Designing a minibinder against a Desulfonauticus zinc- or iron-chelating domain-containing protein

The surface covered by the binder combined glycine-rich loops, the polar side chains of a strand, and a helical patch of aromatic residues and methionine. It belonged to a zinc- or iron-chelating domain-containing protein from Desulfonauticus. All structures and outcomes here were computed, and none came from an experiment.

Target sequence: MDKEIFYCQKCGHCCEGKGGIVVSLEEQNKISSFLNLSIEQFQKKYLEKNQDKDVIKTKNNVCIFFDPKKGCGIHPVKPKVCAAWPFFRGNLVDENAFEMAKTYCPGINKNVSFEKFKKYGISYLKENNLICEEKKGPTALQIKDLL

Starting 72-residue binder: MIEAKIAFLRNKSSSSALRWLLEELEEWFSSGKLSKKPIQRALIRLQQFDIPDEEFREATKILEEILKEYFQ

Predicted structure:
């Protein structure tokens, strides 16, 4: 990650909110291995169902893995949608959305232009395999038409 | 009329994540304490949902309309 564009300040804003982060079985395997848990132990302790999808639990409306002092406790193995922030599709296609994201997330360099942010973000998502097919995952990752 | 659009989408959506987000918006309207940050968070959270494209577009339009009407 180019820190002159984005550097996480561990503020927790992106970890707030109900609805949970949907995690695939592949992501569950990566996270459970990182935590030294069996997949079953991980699912029981950290996941809940939301409409037949496995989502990471929240506690007091915040992701269960967020710690106010340390940030995300699974930062090296974050789910794809978490790893993709701030380069969500909306922030790459709409300059007003990008400017709004800068006010929301202190990790986005205030001086980076929309064009530089968009160009870097598309490349970053591609290089890190963080792209979904249209209508086959979170909207944030559906950027194939931007390539 | 924005509140009516929120309630209509909430009632027709089969997504519990989207219904929950829309319920928070309804509570936000009823609170009388209008601010930009909950709407910005909702726009970010909405992109993380795996929901039908039509519902995503409708919810996005509602949130953008709120920003335009109340926080321009």
């Amino acid at each position: 990650m180019d820190k002159e564009i984005f550097y996480c300040q561990k503020c927790g804003h992106c970890c707030e909110g109900k609805g949970g982060i949907v995690v695939s079985l592949e992501e569950q395997n990566k996270i459970s291995s990182f935590l030294n848990l069996s997949i079953e132990q991980f699912q029981k302790k950290y996941l809940e169902k939301n409409q037949d999808k496995d989502v990471i639990k929240t506690k007091n409306n915040v992701c269960i893995f967020f710690d106010p002092k340390k940030g995300c406790g699974i930062h090296p193995v974050k789910p794809k949608v978490c790893a993709a922030w701030p380069f969500f599709r909306g922030n790459l296609v709409d300059e007003n959305a990008f400017e709004m994201a800068k006010t929301y997330c202190p990790g986005i360099n205030k001086n980076v232009s929309f064009e530089k942010f968009k160009k870097y973000g598309i490349s970053y998502l591609k290089e890190n395999n963080l792209i979904c097919e249209e209508k086959k995952g979170p909207t944030a990752l559906q950027i194939k038409d931007l390539l | 009329m924005i509140e009516a659009k929120i309630a209509f989408l909430r009632n027709k959506s089969s997504s519990s994540a989207l219904r929950w987000l829309l319920e928070e918006l309804e509570e936000w309207f009823s609170s009388g304490k209008l601010s930009k940050k909950p709407i910005q968070r909702a726009l970010i959270r909405l992109q993380q949902f795996d929901i039908p494209d039509e519902e995503f577009r409708e919810a996005t339009k509602i949130l953008e309309e709120i920003l335009k009407e109340y926080f321009q």

At the start, binder helix 3 lay against target W85, F88 and Y104, helix 2 met the target loop around G19, and helix 4 reached target M100 and T139. Each mutant was compared with the best design so far, called the template.

Per the model, binding after A17S/W20N, in helix 2, moved neither up nor down. Serine kept alanine's contact with target G19 and added a hydrogen bond to target N50, while asparagine gave up tryptophan's packing against target G17 and K18. Gain and loss may have cancelled, and the template stayed.

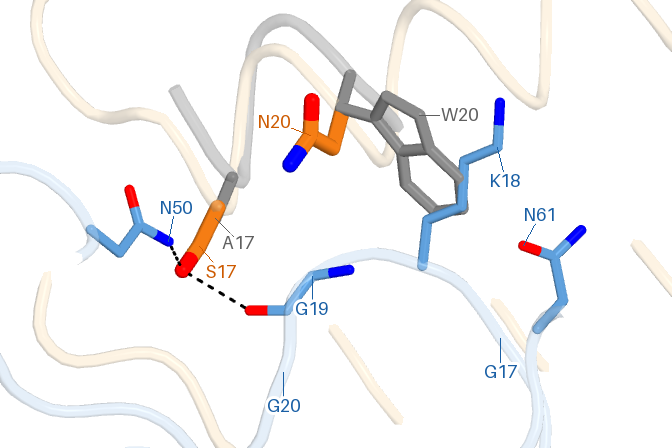
A17S/W20N near target G17, K18, G19 and N50, with old side chains gray, new ones orange and target residues blue. Only one of the repeated predictions is pictured each time, with dashes for its possible hydrogen bonds; the text counts only contacts that most of the models share.

All told, the S15Y/Q40S/R45V/Q47G mutant was predicted to bind no differently, and was set aside. The loop tyrosine found no lasting partner. In helix 3, serine traded target M100 and T103 for H13, C14 and Y104, valine lost arginine's bond to target K18, and glycine kept only a backbone bond to target A140. The binder shifted, perhaps compensating for the shorter side chains.

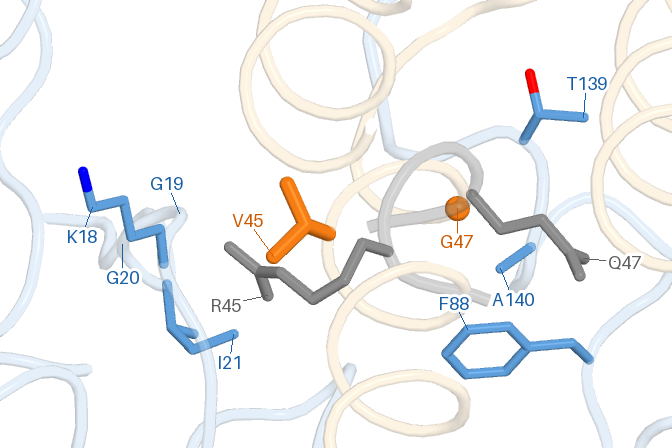
Q47G and R45V with target K18, G19, F88 and A140.

The computed verdict on Q40Y/R45W, in helix 3, was strongly beneficial. Tyrosine covered target M100 and T103, glutamine's old partners, plus Y104. Tryptophan exchanged arginine's bond to the target K18 backbone for packing against G19 and Q51, and the binder resettled with its A17 against target Q51. Broad rings plausibly suited these surfaces, though this pairing could not separate their effects. The mutant became the template.

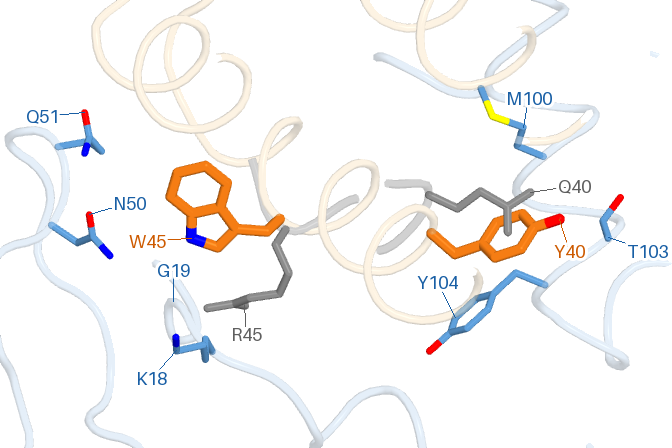
Q40Y/R45W with target G19, Q51, M100, T103 and Y104.

The predicted effect of A17S/R41K on binding was strongly negative. Serine replaced alanine's packing on target Q51 with hydrogen bonds to N50 and Q51. In helix 3, lysine bonded to the target backbone at C14 and E16, where arginine had used H13 and E16. Binder S16 and F49 also lost contacts with target Q51, so disturbance there may have contributed.

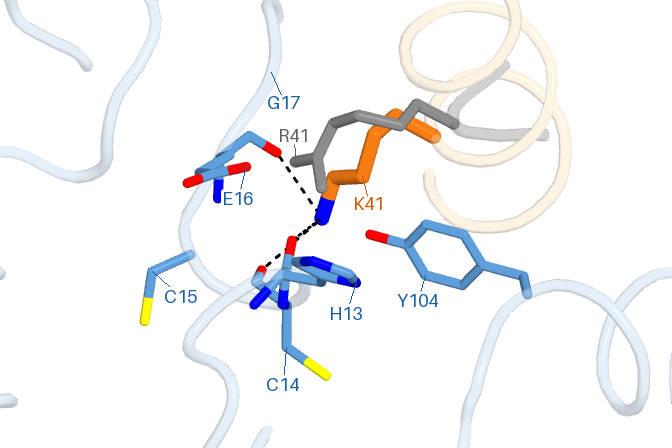
R41K beside target H13, C14 and E16.

Modelled binding after D53E, in helix 4, moved downward. Both acids formed a salt bridge with target R89, but binder F56 and T60 lost contacts with target D94. The extra methylene may have nudged the helix, at a cost that a new bridge from binder R57 to target D94 did not repay.

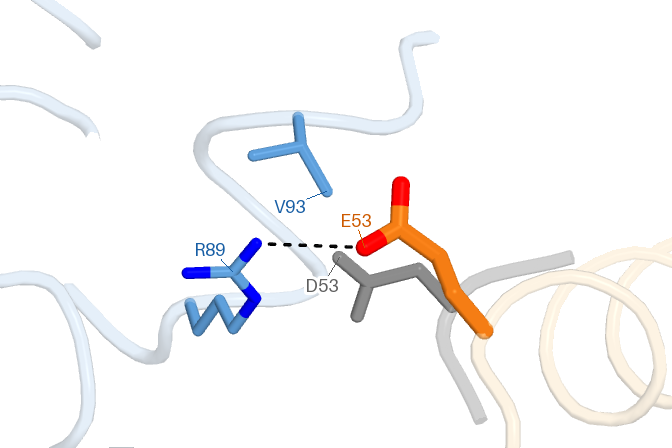
D53E beside target R89 and V93.

Overall, the W20F mutant was predicted to bind more strongly, and it became the template. Either ring on helix 2 only grazed target Q51, so the contacts did not explain the gain.

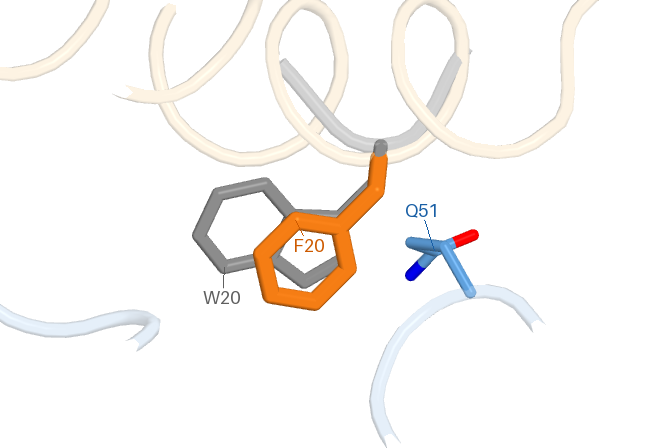
W20F near target Q51.

For Q48Y/T60P, the model's verdict was severely detrimental. In helix 3, glutamine had bonded to the target backbone at G20 and V22; in helix 4, threonine had touched target D94, A97 and M100. The mutant could not be placed reliably, leaving its contacts unknown. A bulky ring in a polar site or a helix-breaking proline could have been responsible.

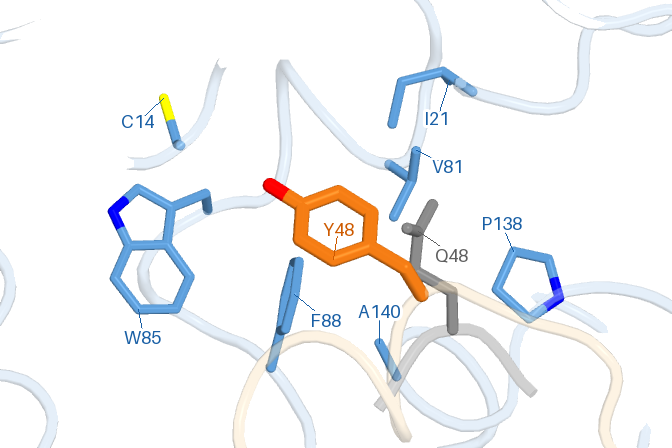
Q48Y with target I21, V81, W85 and F88.

The expected effect of I44R on binding was neutral. Isoleucine, in helix 3, had rested against target W85 and Y104. Arginine kept the W85 contact and bonded to the target C14 backbone, its long stem apparently standing in for a hydrophobic side chain. The template kept isoleucine.

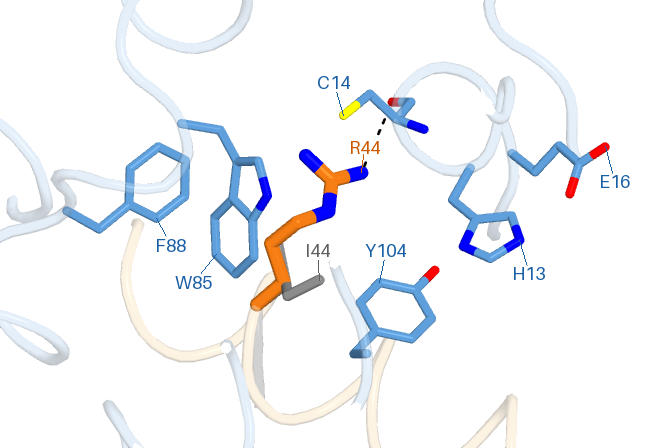
I44R among target C14, W85 and Y104.

According to the model, binding after A17P/R41F/L43V/F56H moved sharply downward. Proline, lacking an amide hydrogen, lost alanine's backbone bond to target Q51. Phenylalanine lay along the target loop around E16 without arginine's hydrogen bonds. Valine in helix 3 let go of target A97 and M100, and histidine in helix 4 of target G90, D94 and A97. No single loss could be blamed.

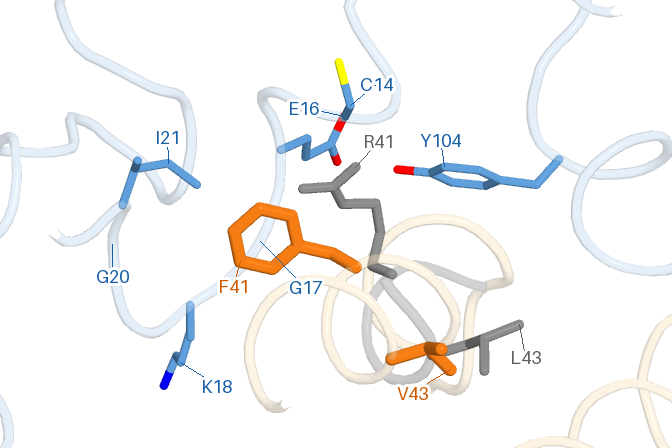
R41F and L43V with target C14, E16, G17 and K18.

Taken together, R41Q/L43H/I44R/E64I gave stronger predicted binding. Glutamine touched target G17 in place of arginine's bonds to the backbone, and histidine kept leucine's partners, target A97 and M100. The new arginine lay against target C14, W85 and F88, while isoleucine in helix 4 added target N96 to glutamate's contact with M100. Better packing may have helped, and all four changes entered the template.

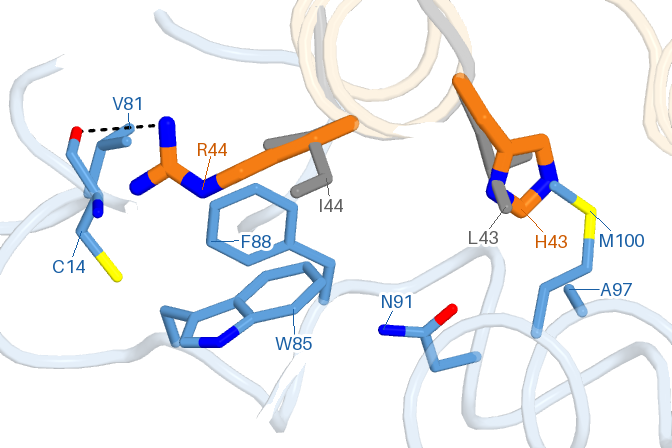
I44R and L43H with target C14, W85, F88, A97 and M100.

The computed verdict on W45R was detrimental. Tryptophan had pressed against target G19 and Q51 and bonded to the G19 backbone, whereas the restored arginine merely brushed target K18. This reversal isolated the value of tryptophan, probably because a flat ring could lie close against a glycine loop.

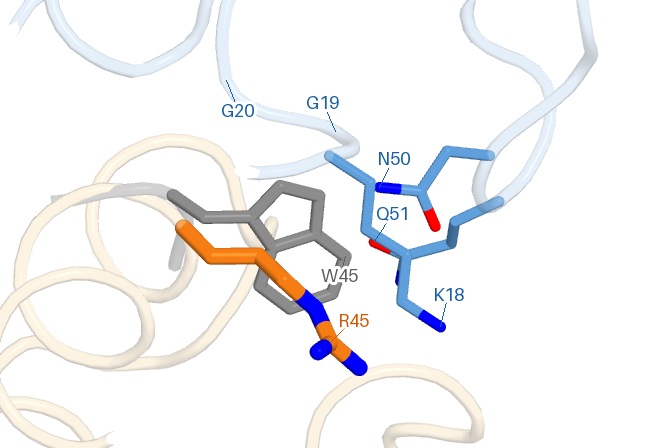
W45R beside target K18, G19 and Q51.

The modelled effect of R44Y/W45T/T60W/K61T on binding was strongly negative. Tyrosine kept arginine's partners, but threonine at 45 lost target Q51 and the bond to G19. In helix 4, tryptophan traded target N96 for D94, and position 61 lost a marginal touch on target N96. Removing binder W45 was a likely contributor, though binder F56 and R57 also lost contacts.

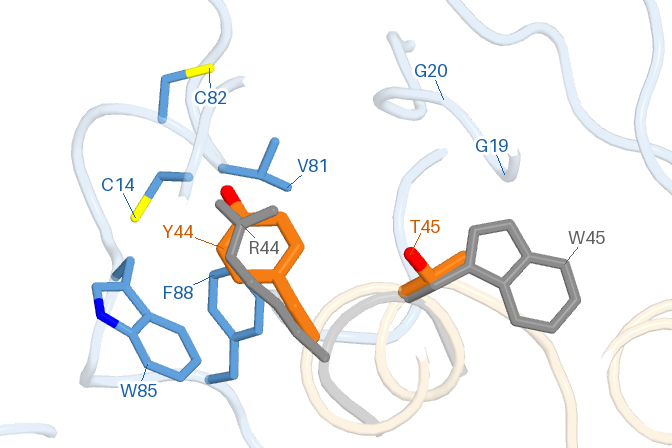
R44Y and W45T with target C14, G19, W85 and F88.

Per the model, binding after R44K/D50E/D53Y/F56R fell below the template's. Lysine lost target C14, while glutamate in the binder's loop preserved aspartate's bonds to target K53 and T139. Tyrosine gave up the salt bridge to target R89, and arginine lost phenylalanine's packing on target G90, D94 and A97. These helix 4 losses offered a plausible explanation, alongside loosened contacts at binder F49.

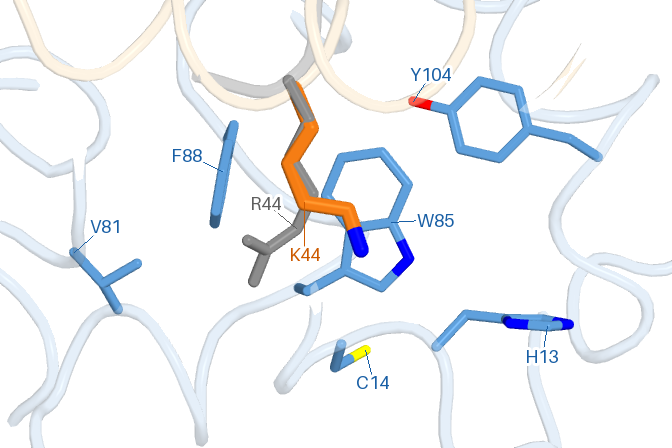
R44K among target C14, W85 and F88.

All told, the Y40E mutant was expected to bind about as well as the template, which stayed. Glutamate kept target Y104 but lost M100 and T103. The ring's wider coverage therefore seemed dispensable, suggesting that tryptophan had supplied much of the gain from Q40Y/R45W.

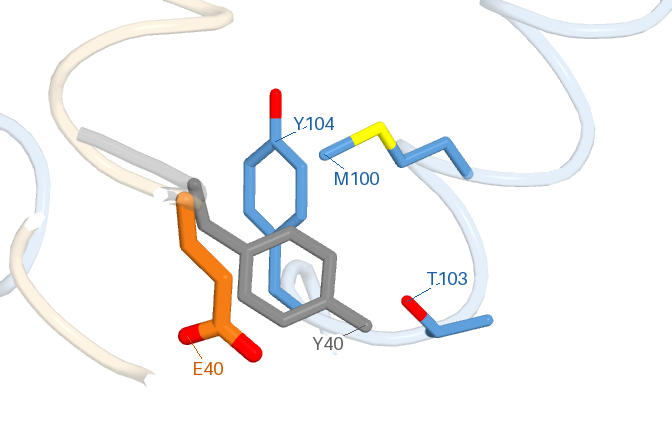
Y40E beside target M100, T103 and Y104.

The model judged A17G/R57I detrimental. Glycine lost alanine's packing and backbone bond with target Q51. In helix 4, isoleucine still touched target D94 but could not replace arginine's bond to the V93 backbone. Binder W45 also lost its bond to target G19, and either change could have accounted for the decline.

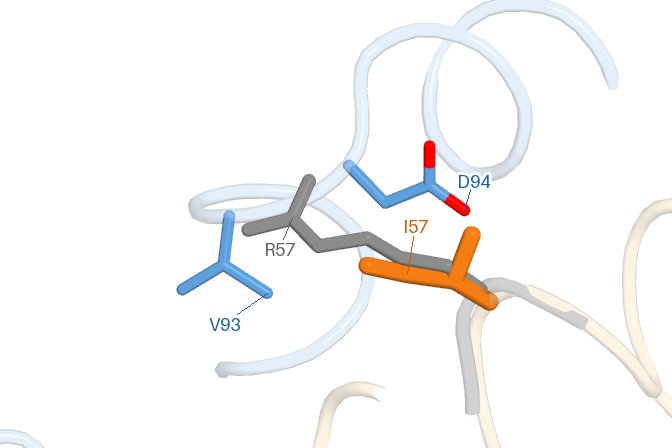
R57I beside target V93 and D94.

The predicted effect of F20R/Q41Y/R44K/Q47E on binding was strongly negative. Position 20 remained peripheral, and tyrosine added target E16 to glutamine's contact with G17. Lysine bonded to the target C14 backbone but left W85 and F88. Glutamate, lacking glutamine's amide donor, lost the bonds to target N91. Burying a charge there may have been costly, although binder A17 also lost hold of target Q51.

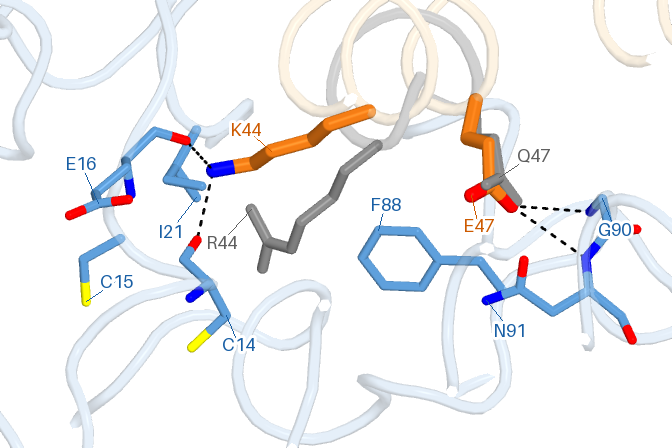
Q47E and R44K with target C14, F88, G90 and N91.

The best design was thus the template carrying W20F/Q40Y/R41Q/L43H/I44R/R45W/E64I. It was predicted to bind far better than the start, with a confidently modelled interface.

Final sequence: MIEAKIAFLRNKSSSSALRFLLEELEEWFSSGKLSKKPIYQAHRWLQQFDIPDEEFREATKILIEILKEYFQ

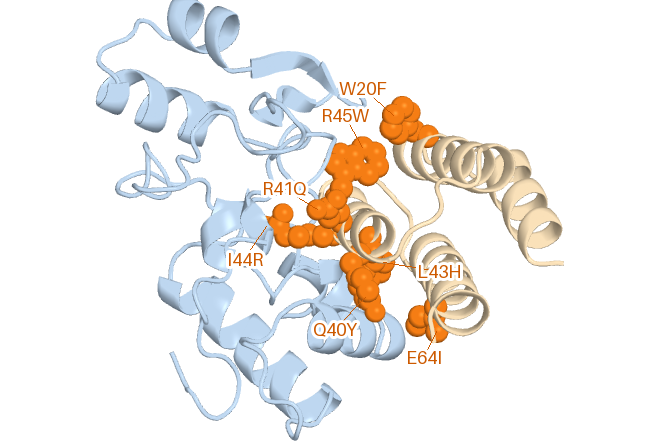
The final complex, with the target pale blue, the binder pale orange and side chains that differ from the start as orange spheres.

The predictions favored an interface centered on binder helix 3, with the clearest support for tryptophan at 45 against target G19 and Q51. Glutamines at 47 and 48 supplied hydrogen bonds to the target backbone, though neither was tested alone. Position 44 accepted isoleucine or arginine against target W85, and position 40 tolerated tyrosine or glutamate. Binder Q41, H43, R44 and I64 were favored as a group.

On the binder's flanks, the predictions preferred phenylalanine to tryptophan at 20, and aspartate to glutamate at 53, facing target R89. Combined changes suggested, less firmly, keeping alanine at 17 against target Q51, and phenylalanine at 56 and arginine at 57 beside target D94. With the same caution, they argued against prolines in the contacting helices, lysine at 44, an acid at 47 and a bulky ring at 48.